Interviewer: The target is a thioredoxin family protein from a Thermoprotei archaeon: MVKIIEIIGSEPPCPKCRATYKIVEEVVKDLGINVRVEKRSATSREVISKYGIVITPAIAIDGVLKIIGRVPTKKEVLDLLSSN

The starting nanobody, numbered sequentially along its chain, is: QVQLQESGGGLVQAGGSLRLSCAASGQTSSLANMGWFRQAPGKEREFVALIYLRSGSTYYADSVQGRFTISRDNAETTVYLQMNSLKPEDTAVYYCAAGEPRGYKSPEGYAYWGQGTQVTVSS

A model of the two together, with the target as the first chain:
């Protein structure tokens, strides 16, 4: 069961980062799952320490990078969050 | 309990169009989604398309993206599959399914099924 989704974006937020967040929110709502969705800055110490330098937008699910440097499709997010 | 009834199947030439319907009846207020699967002879049932009833969000298998459109009737729990640019490989029995949101690609995630409607696409 997915517990946390981290959306790693630019600072200031770009259109691609905002689009990524909207897609993730829509899928979480459709599935009705209880998950934390967190926005993170790619330049923050926390992100760099955990993930290194990351091309934005990126998505990490339970601490594992799944999408790097592109806006995912809605279906890709659905697939990532629907397994098991 | 929910009952699903498909209609609209038939024989069509390649490049043609068909529109399938699935009417849901019974205790439909709790359904999260409705969708379509298909099964060709000797193959497993495969996901085709899905609509989430509350949001209207739609999802498609890669093989039908851009050719098929799933939609619904706002006043009733009836779901449609508009199938355009049909190919012989679209030949299958098409099943309507409904249920809970989480196993959307997997037939096992759906509690309710129709009896199926045959779609045959000839060259």

Designer: All structures and binding effects here are a model's predictions, not measurements.

Interviewer: How does the nanobody with S55T and P101I compare with the start in affinity?

Designer: It is predicted to fall short. In the starting binder, S55 in CDR2 hydrogen-bonds to target D30, and P101 in CDR3 rests against target L31. The variant cannot be placed reliably, so neither substitution can be singled out. The start remains the incumbent.

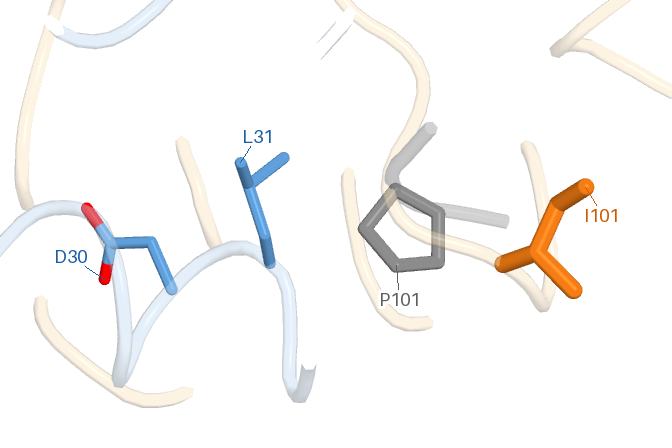
P101I overlaid on the earlier pose near target D30 and L31, with the old side chain gray, the new one orange and target residues blue. In every panel, a dashed line is a polar contact in that particular model; only those that persist from model to model count as bonds in the text.

Interviewer: What is the expected outcome of Y52L with Y104F?

Designer: Probably diminished binding. Y52 in CDR2 lies against target D30, while Y104 in CDR3 touches target L78 and S82 and hydrogen-bonds to D79. Losing one ring and the other's hydroxyl may cost too much, but the variant's pose is uncertain.

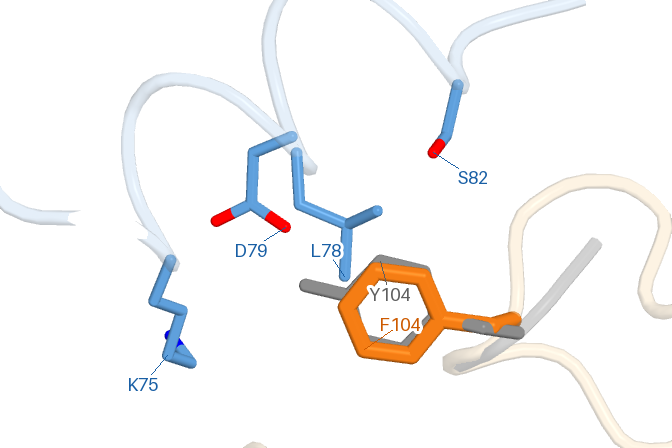
Y104F overlaid on the earlier pose near target K75, L78, D79 and S82.

Interviewer: Explain what R54N and R102G do to binding.

Designer: They enhance predicted binding, and both carry forward. In CDR2, R54 has no lasting contact, whereas N54 hydrogen-bonds to the backbone of target K29. In CDR3, R102 leans on target I33, whereas G102 uses its own backbone to hydrogen-bond with target L31 and S83. Shedding the side chain plausibly lets the loop come closer, and binder P101 and S106 now reach target G32 and N84.

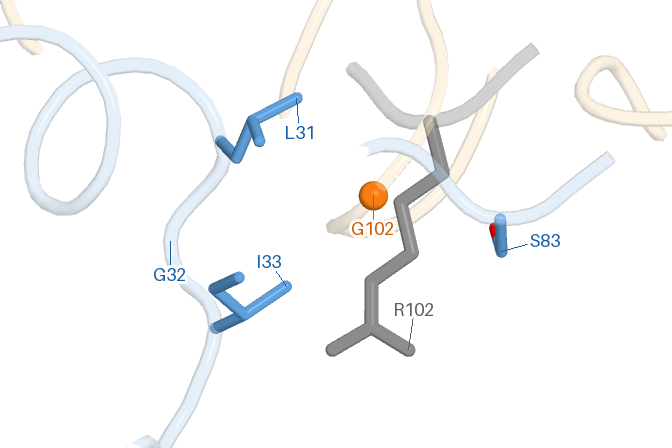
R102G beside target L31, G32, I33 and S83.

Interviewer: Do Y52F and Y59W tend to improve or spoil binding?

Designer: They tend to improve it in the model, giving a new incumbent. F52 keeps the tyrosine's contacts with target D30, L31 and L78. In CDR2, W59 gives up a hydrogen bond to D30 and spreads across target K74, K75 and L78. Binder D62 and K105 lose their salt bridges, while Y104 and S106 gain hydrogen bonds to target N84. Less polar rings may suit the leucines and lysine stems here.

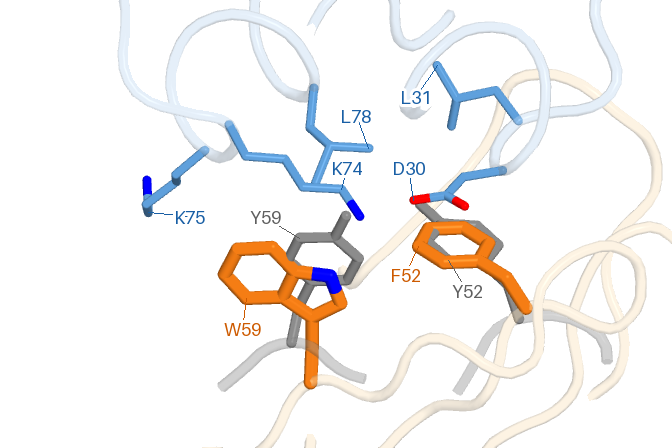
Y59W and Y52F beside target D30, L31, K74, K75 and L78.

Interviewer: How does the variant with G99A and Y104F compare with the incumbent?

Designer: Its predicted affinity matches closely, and the incumbent stays. Position 99 in CDR3 makes no consistent contact either way. F104 retains target L78 but loses D79, S82 and N84, and binder N54 and S57 lose hydrogen bonds too. Those bonds may contribute little overall.

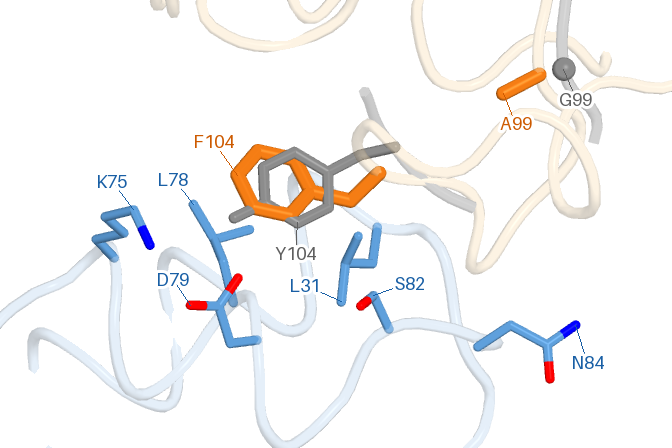
Y104F and G99A with target L31, K75, L78, D79, S82 and N84.

Interviewer: What is expected from S55R with P101V?

Designer: Probably much weaker binding, with no dependable pose. Binder S55 nestles against target K29 while bonding to D30, and P101 touches target G32. Arginine may be too long for that spot, or valine may relax a loop that proline holds in shape.

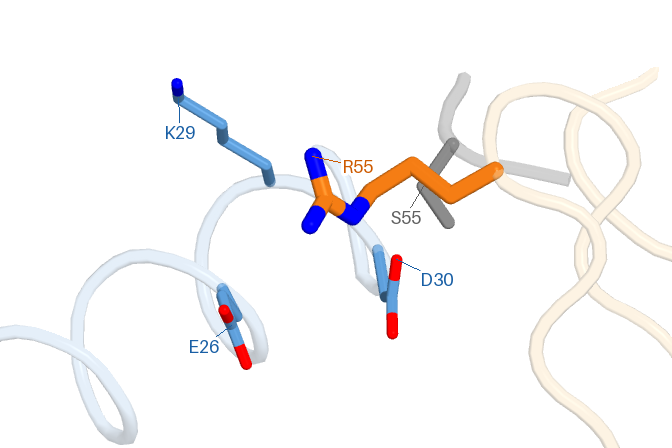
S55R near target E26, K29 and D30.

Interviewer: What do F52S and S55N do?

Designer: They sharply impair predicted binding. Serine removes the ring covering target D30, L31 and L78, and asparagine changes the reach of D30's hydrogen-bond partner. Lost hydrophobic cover is a plausible cause, though the new arrangement is unresolved.

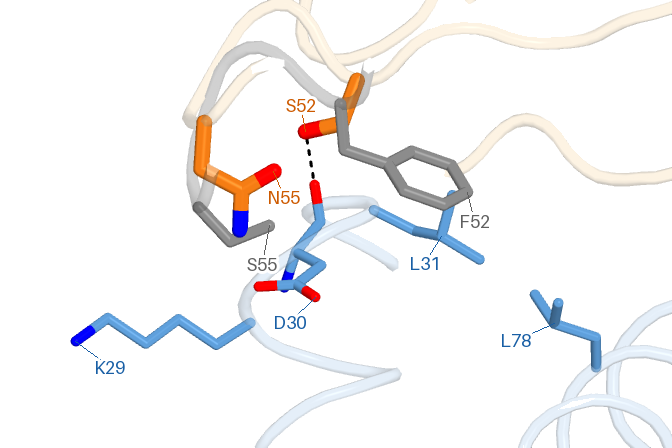
F52S and S55N near target K29, D30, L31 and L78.

Interviewer: Do F52Y and G109N help or harm?

Designer: They are predicted to harm binding greatly. Y52 touches the same residues as F52. In CDR3, G109 only grazes target N84, while N109 lies against it and bonds to target S83. Meanwhile binder Y104 loses its bonds to D79 and N84, and S57 switches from target K74 to D30. These shifts do not clearly explain so large a drop.

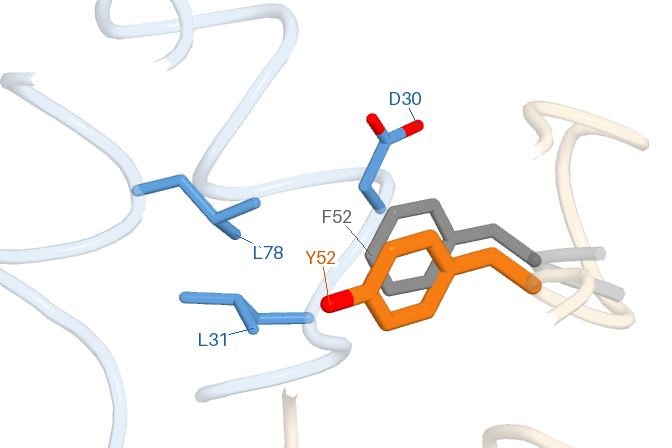
F52Y beside target D30, L31 and L78.

Interviewer: How does the S55A and G109S variant compare?

Designer: It falls short in predicted affinity. A55 still touches target K29 but has no hydroxyl for D30. New hydrogen bonds, from binder S109 to N84 and S57 to D30, apparently do not compensate, which hints that the hydroxyl at 55 matters.

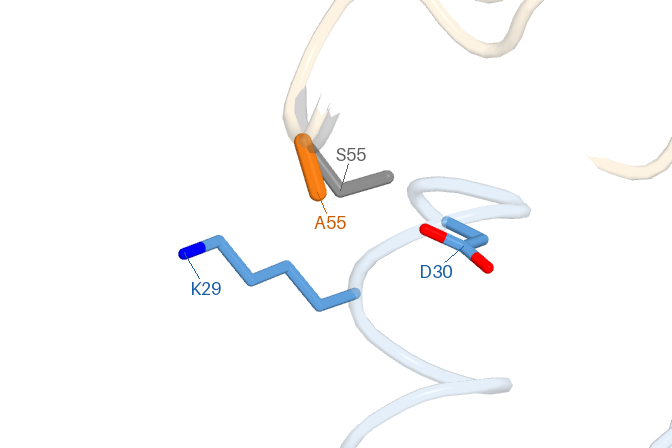
S55A beside target K29 and D30.

Interviewer: What is the expected outcome of G102L with Y104Q?

Designer: Probably a large loss of binding, and the model cannot settle on a placement. Leucine adds bulk where the binder's backbone meets target L31 and S83, and glutamine removes the ring against target L78. Either could be responsible.

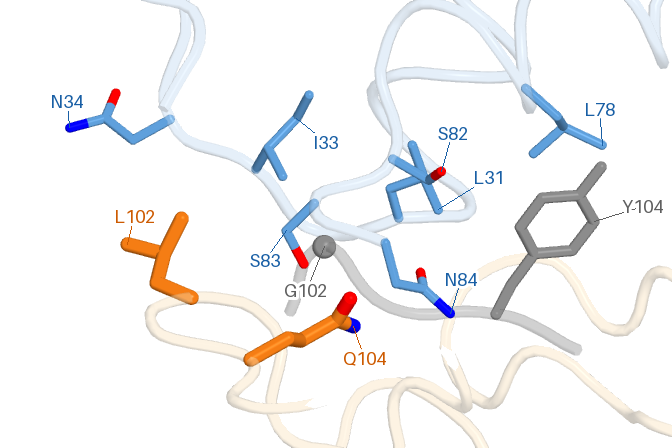
Y104Q and G102L overlaid on the earlier pose near target L31, I33, N34, L78, S82, S83 and N84.

Interviewer: Explain what G102S and Y104P do.

Designer: They severely impair modelled binding and leave the pose in doubt. The same backbone bonds and ring contact are at stake, and proline also restricts how CDR3 can bend.

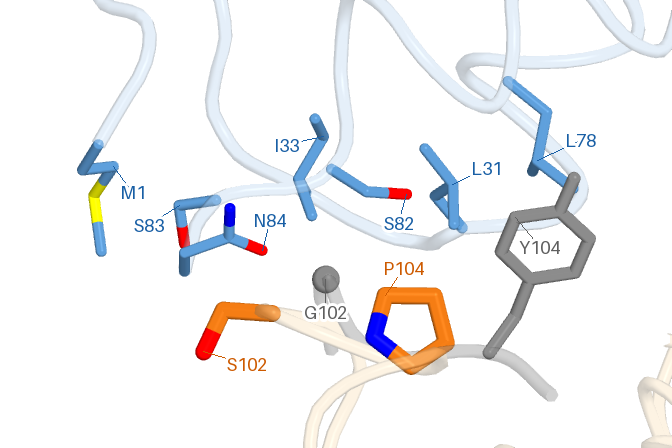
Y104P and G102S near target M1, L31, I33, L78, S82, S83 and N84.

Interviewer: Do S55D and S106N tend to improve or spoil binding?

Designer: They are expected to spoil it badly. Aspartate puts a negative charge where serine bonds to the acidic target D30, and asparagine enlarges the CDR3 serine that bonds to target N84. Repulsion is plausible, but there is no trustworthy pose to check.

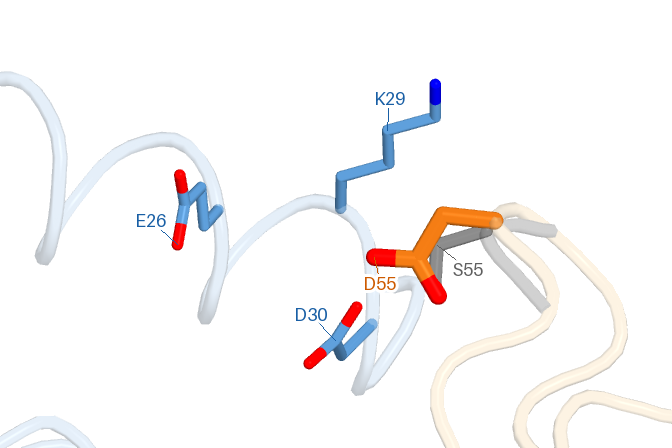
S55D overlaid on the earlier pose near target E26, K29 and D30.

Interviewer: How does S55A with P101K compare with the incumbent?

Designer: It is predicted to fall far short, with no clear placement. Alanine again removes the hydroxyl that serves target D30, and a flexible, charged lysine replaces the proline against target G32. The drop exceeds that of the earlier S55A pair, suggesting that P101K adds harm.

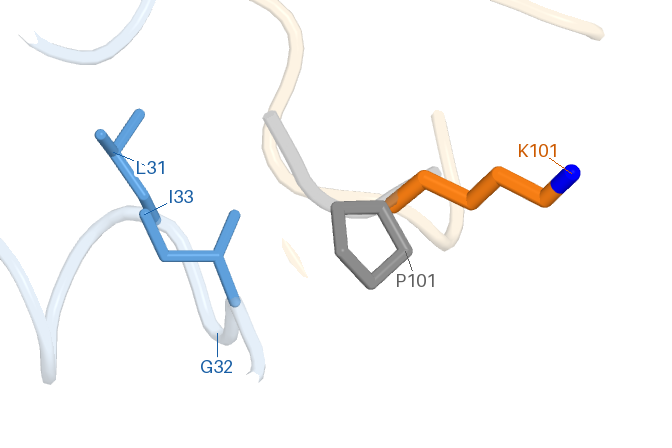
P101K near target L31, G32 and I33.

Interviewer: What is expected from Y104F with G109E?

Designer: Probably unchanged binding, so neither is kept. F104 again holds only target L78, and binder S57 loses its bond to target K74. E109 goes from glycine's glancing contact to resting on target N84 and bonding to its backbone, without a net benefit.

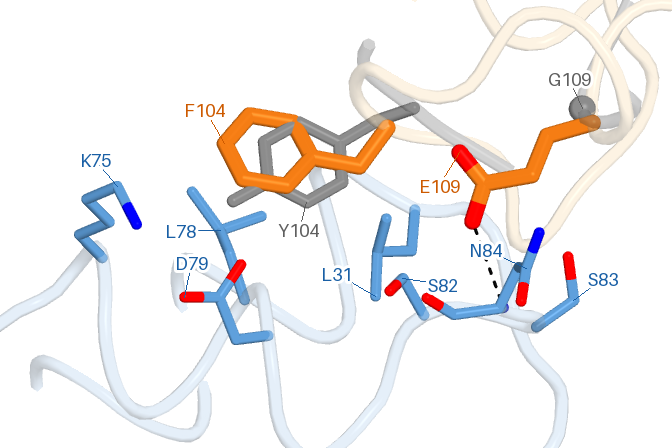
Y104F and G109E with target L31, K75, L78, D79, S82, S83 and N84.

Interviewer: What do G102S and S106F do to binding?

Designer: They greatly impair it in the prediction. S102 keeps the backbone bond to target L31 but loses those to S83. F106 covers target S82, S83 and N84 but gives up serine's hydrogen bond. Binder N54 and Y104 also lose bonds, although K105 regains its salt bridge to target D79. The added bulk may disturb the loop's close fit.

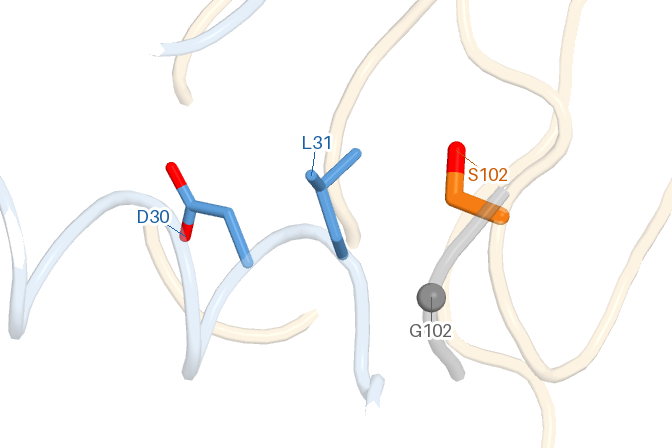
G102S near target D30 and L31, with the old binder overlaid on the new pose.

Interviewer: Do F52W and G102Q improve or spoil binding?

Designer: They are predicted to spoil it severely. Tryptophan enlarges the ring against target D30, L31 and L78, and glutamine adds a side chain beside target L31 and S83. Crowding at either site is possible, but the pose is too uncertain to tell.

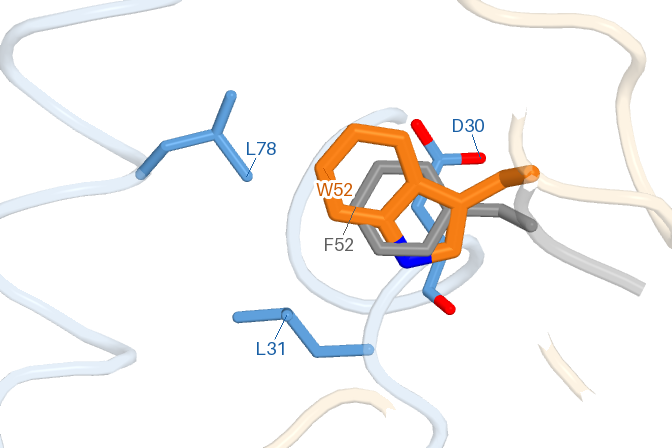
F52W near target D30, L31 and L78.

Interviewer: How does S55T with Y104F compare with the incumbent?

Designer: It is predicted to outperform it, and both substitutions are kept. T55 preserves serine's hydrogen bond to target D30 and its contact with K29, and now also presses against D30. F104 keeps only target L78, and binder S57 loses its bond to K74. Since Y104F appears in level results with other partners, threonine's extra methyl is a plausible contributor, though no step isolates it. S55T's earlier loss comes with P101I, on a different background.

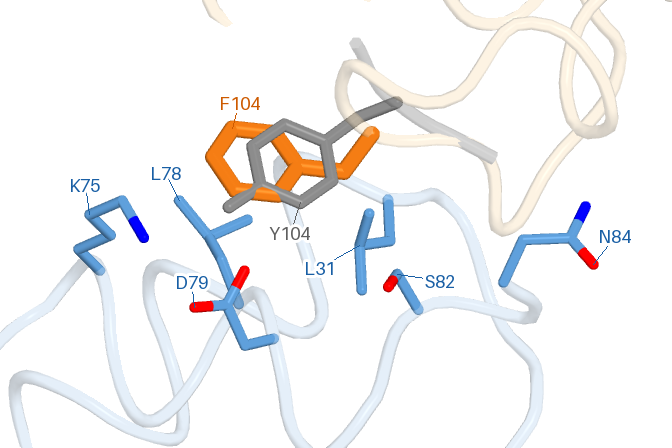
Y104F with target L31, K75, L78, D79, S82 and N84.

Interviewer: Which design is best overall?

Designer: This last one, which carries Y52F, R54N, S55T, Y59W, R102G and Y104F. It is predicted to bind far better than the start, with a confidently modelled interface: QVQLQESGGGLVQAGGSLRLSCAASGQTSSLANMGWFRQAPGKEREFVALIFLNTGSTWYADSVQGRFTISRDNAETTVYLQMNSLKPEDTAVYYCAAGEPGGFKSPEGYAYWGQGTQVTVSS

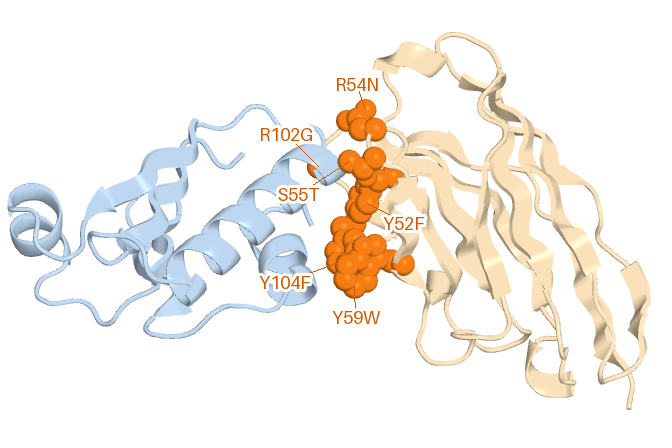
The final complex, target pale blue and binder pale orange, with side chains that differ from the start as orange spheres.

Interviewer: What does this target want from a binder?

Designer: The predictions favor aromatic cover of its helical surface around L31 and L78, from phenylalanine at binder position 52, tryptophan at 59 and phenylalanine or tyrosine at 104. Target K29 and D30 suit small polar partners: asparagine at 54, a hydroxyl side chain at 55, best of all threonine in this setting, and serine at 57. In CDR3, they favor proline at 101, serine at 106 and glycine at 102, whose backbone bonds to target L31 and S83.

Because every step pairs substitutions, the warnings are inferences. The predictions discourage any side chain at 102, replacing P101, enlarging S106, placing charge at 55, or removing the rings at 52 and 104. Restored salt bridges and extra hydrogen bonds from 109 bring no evident gain, so a close fit appears to matter more than added polar contacts.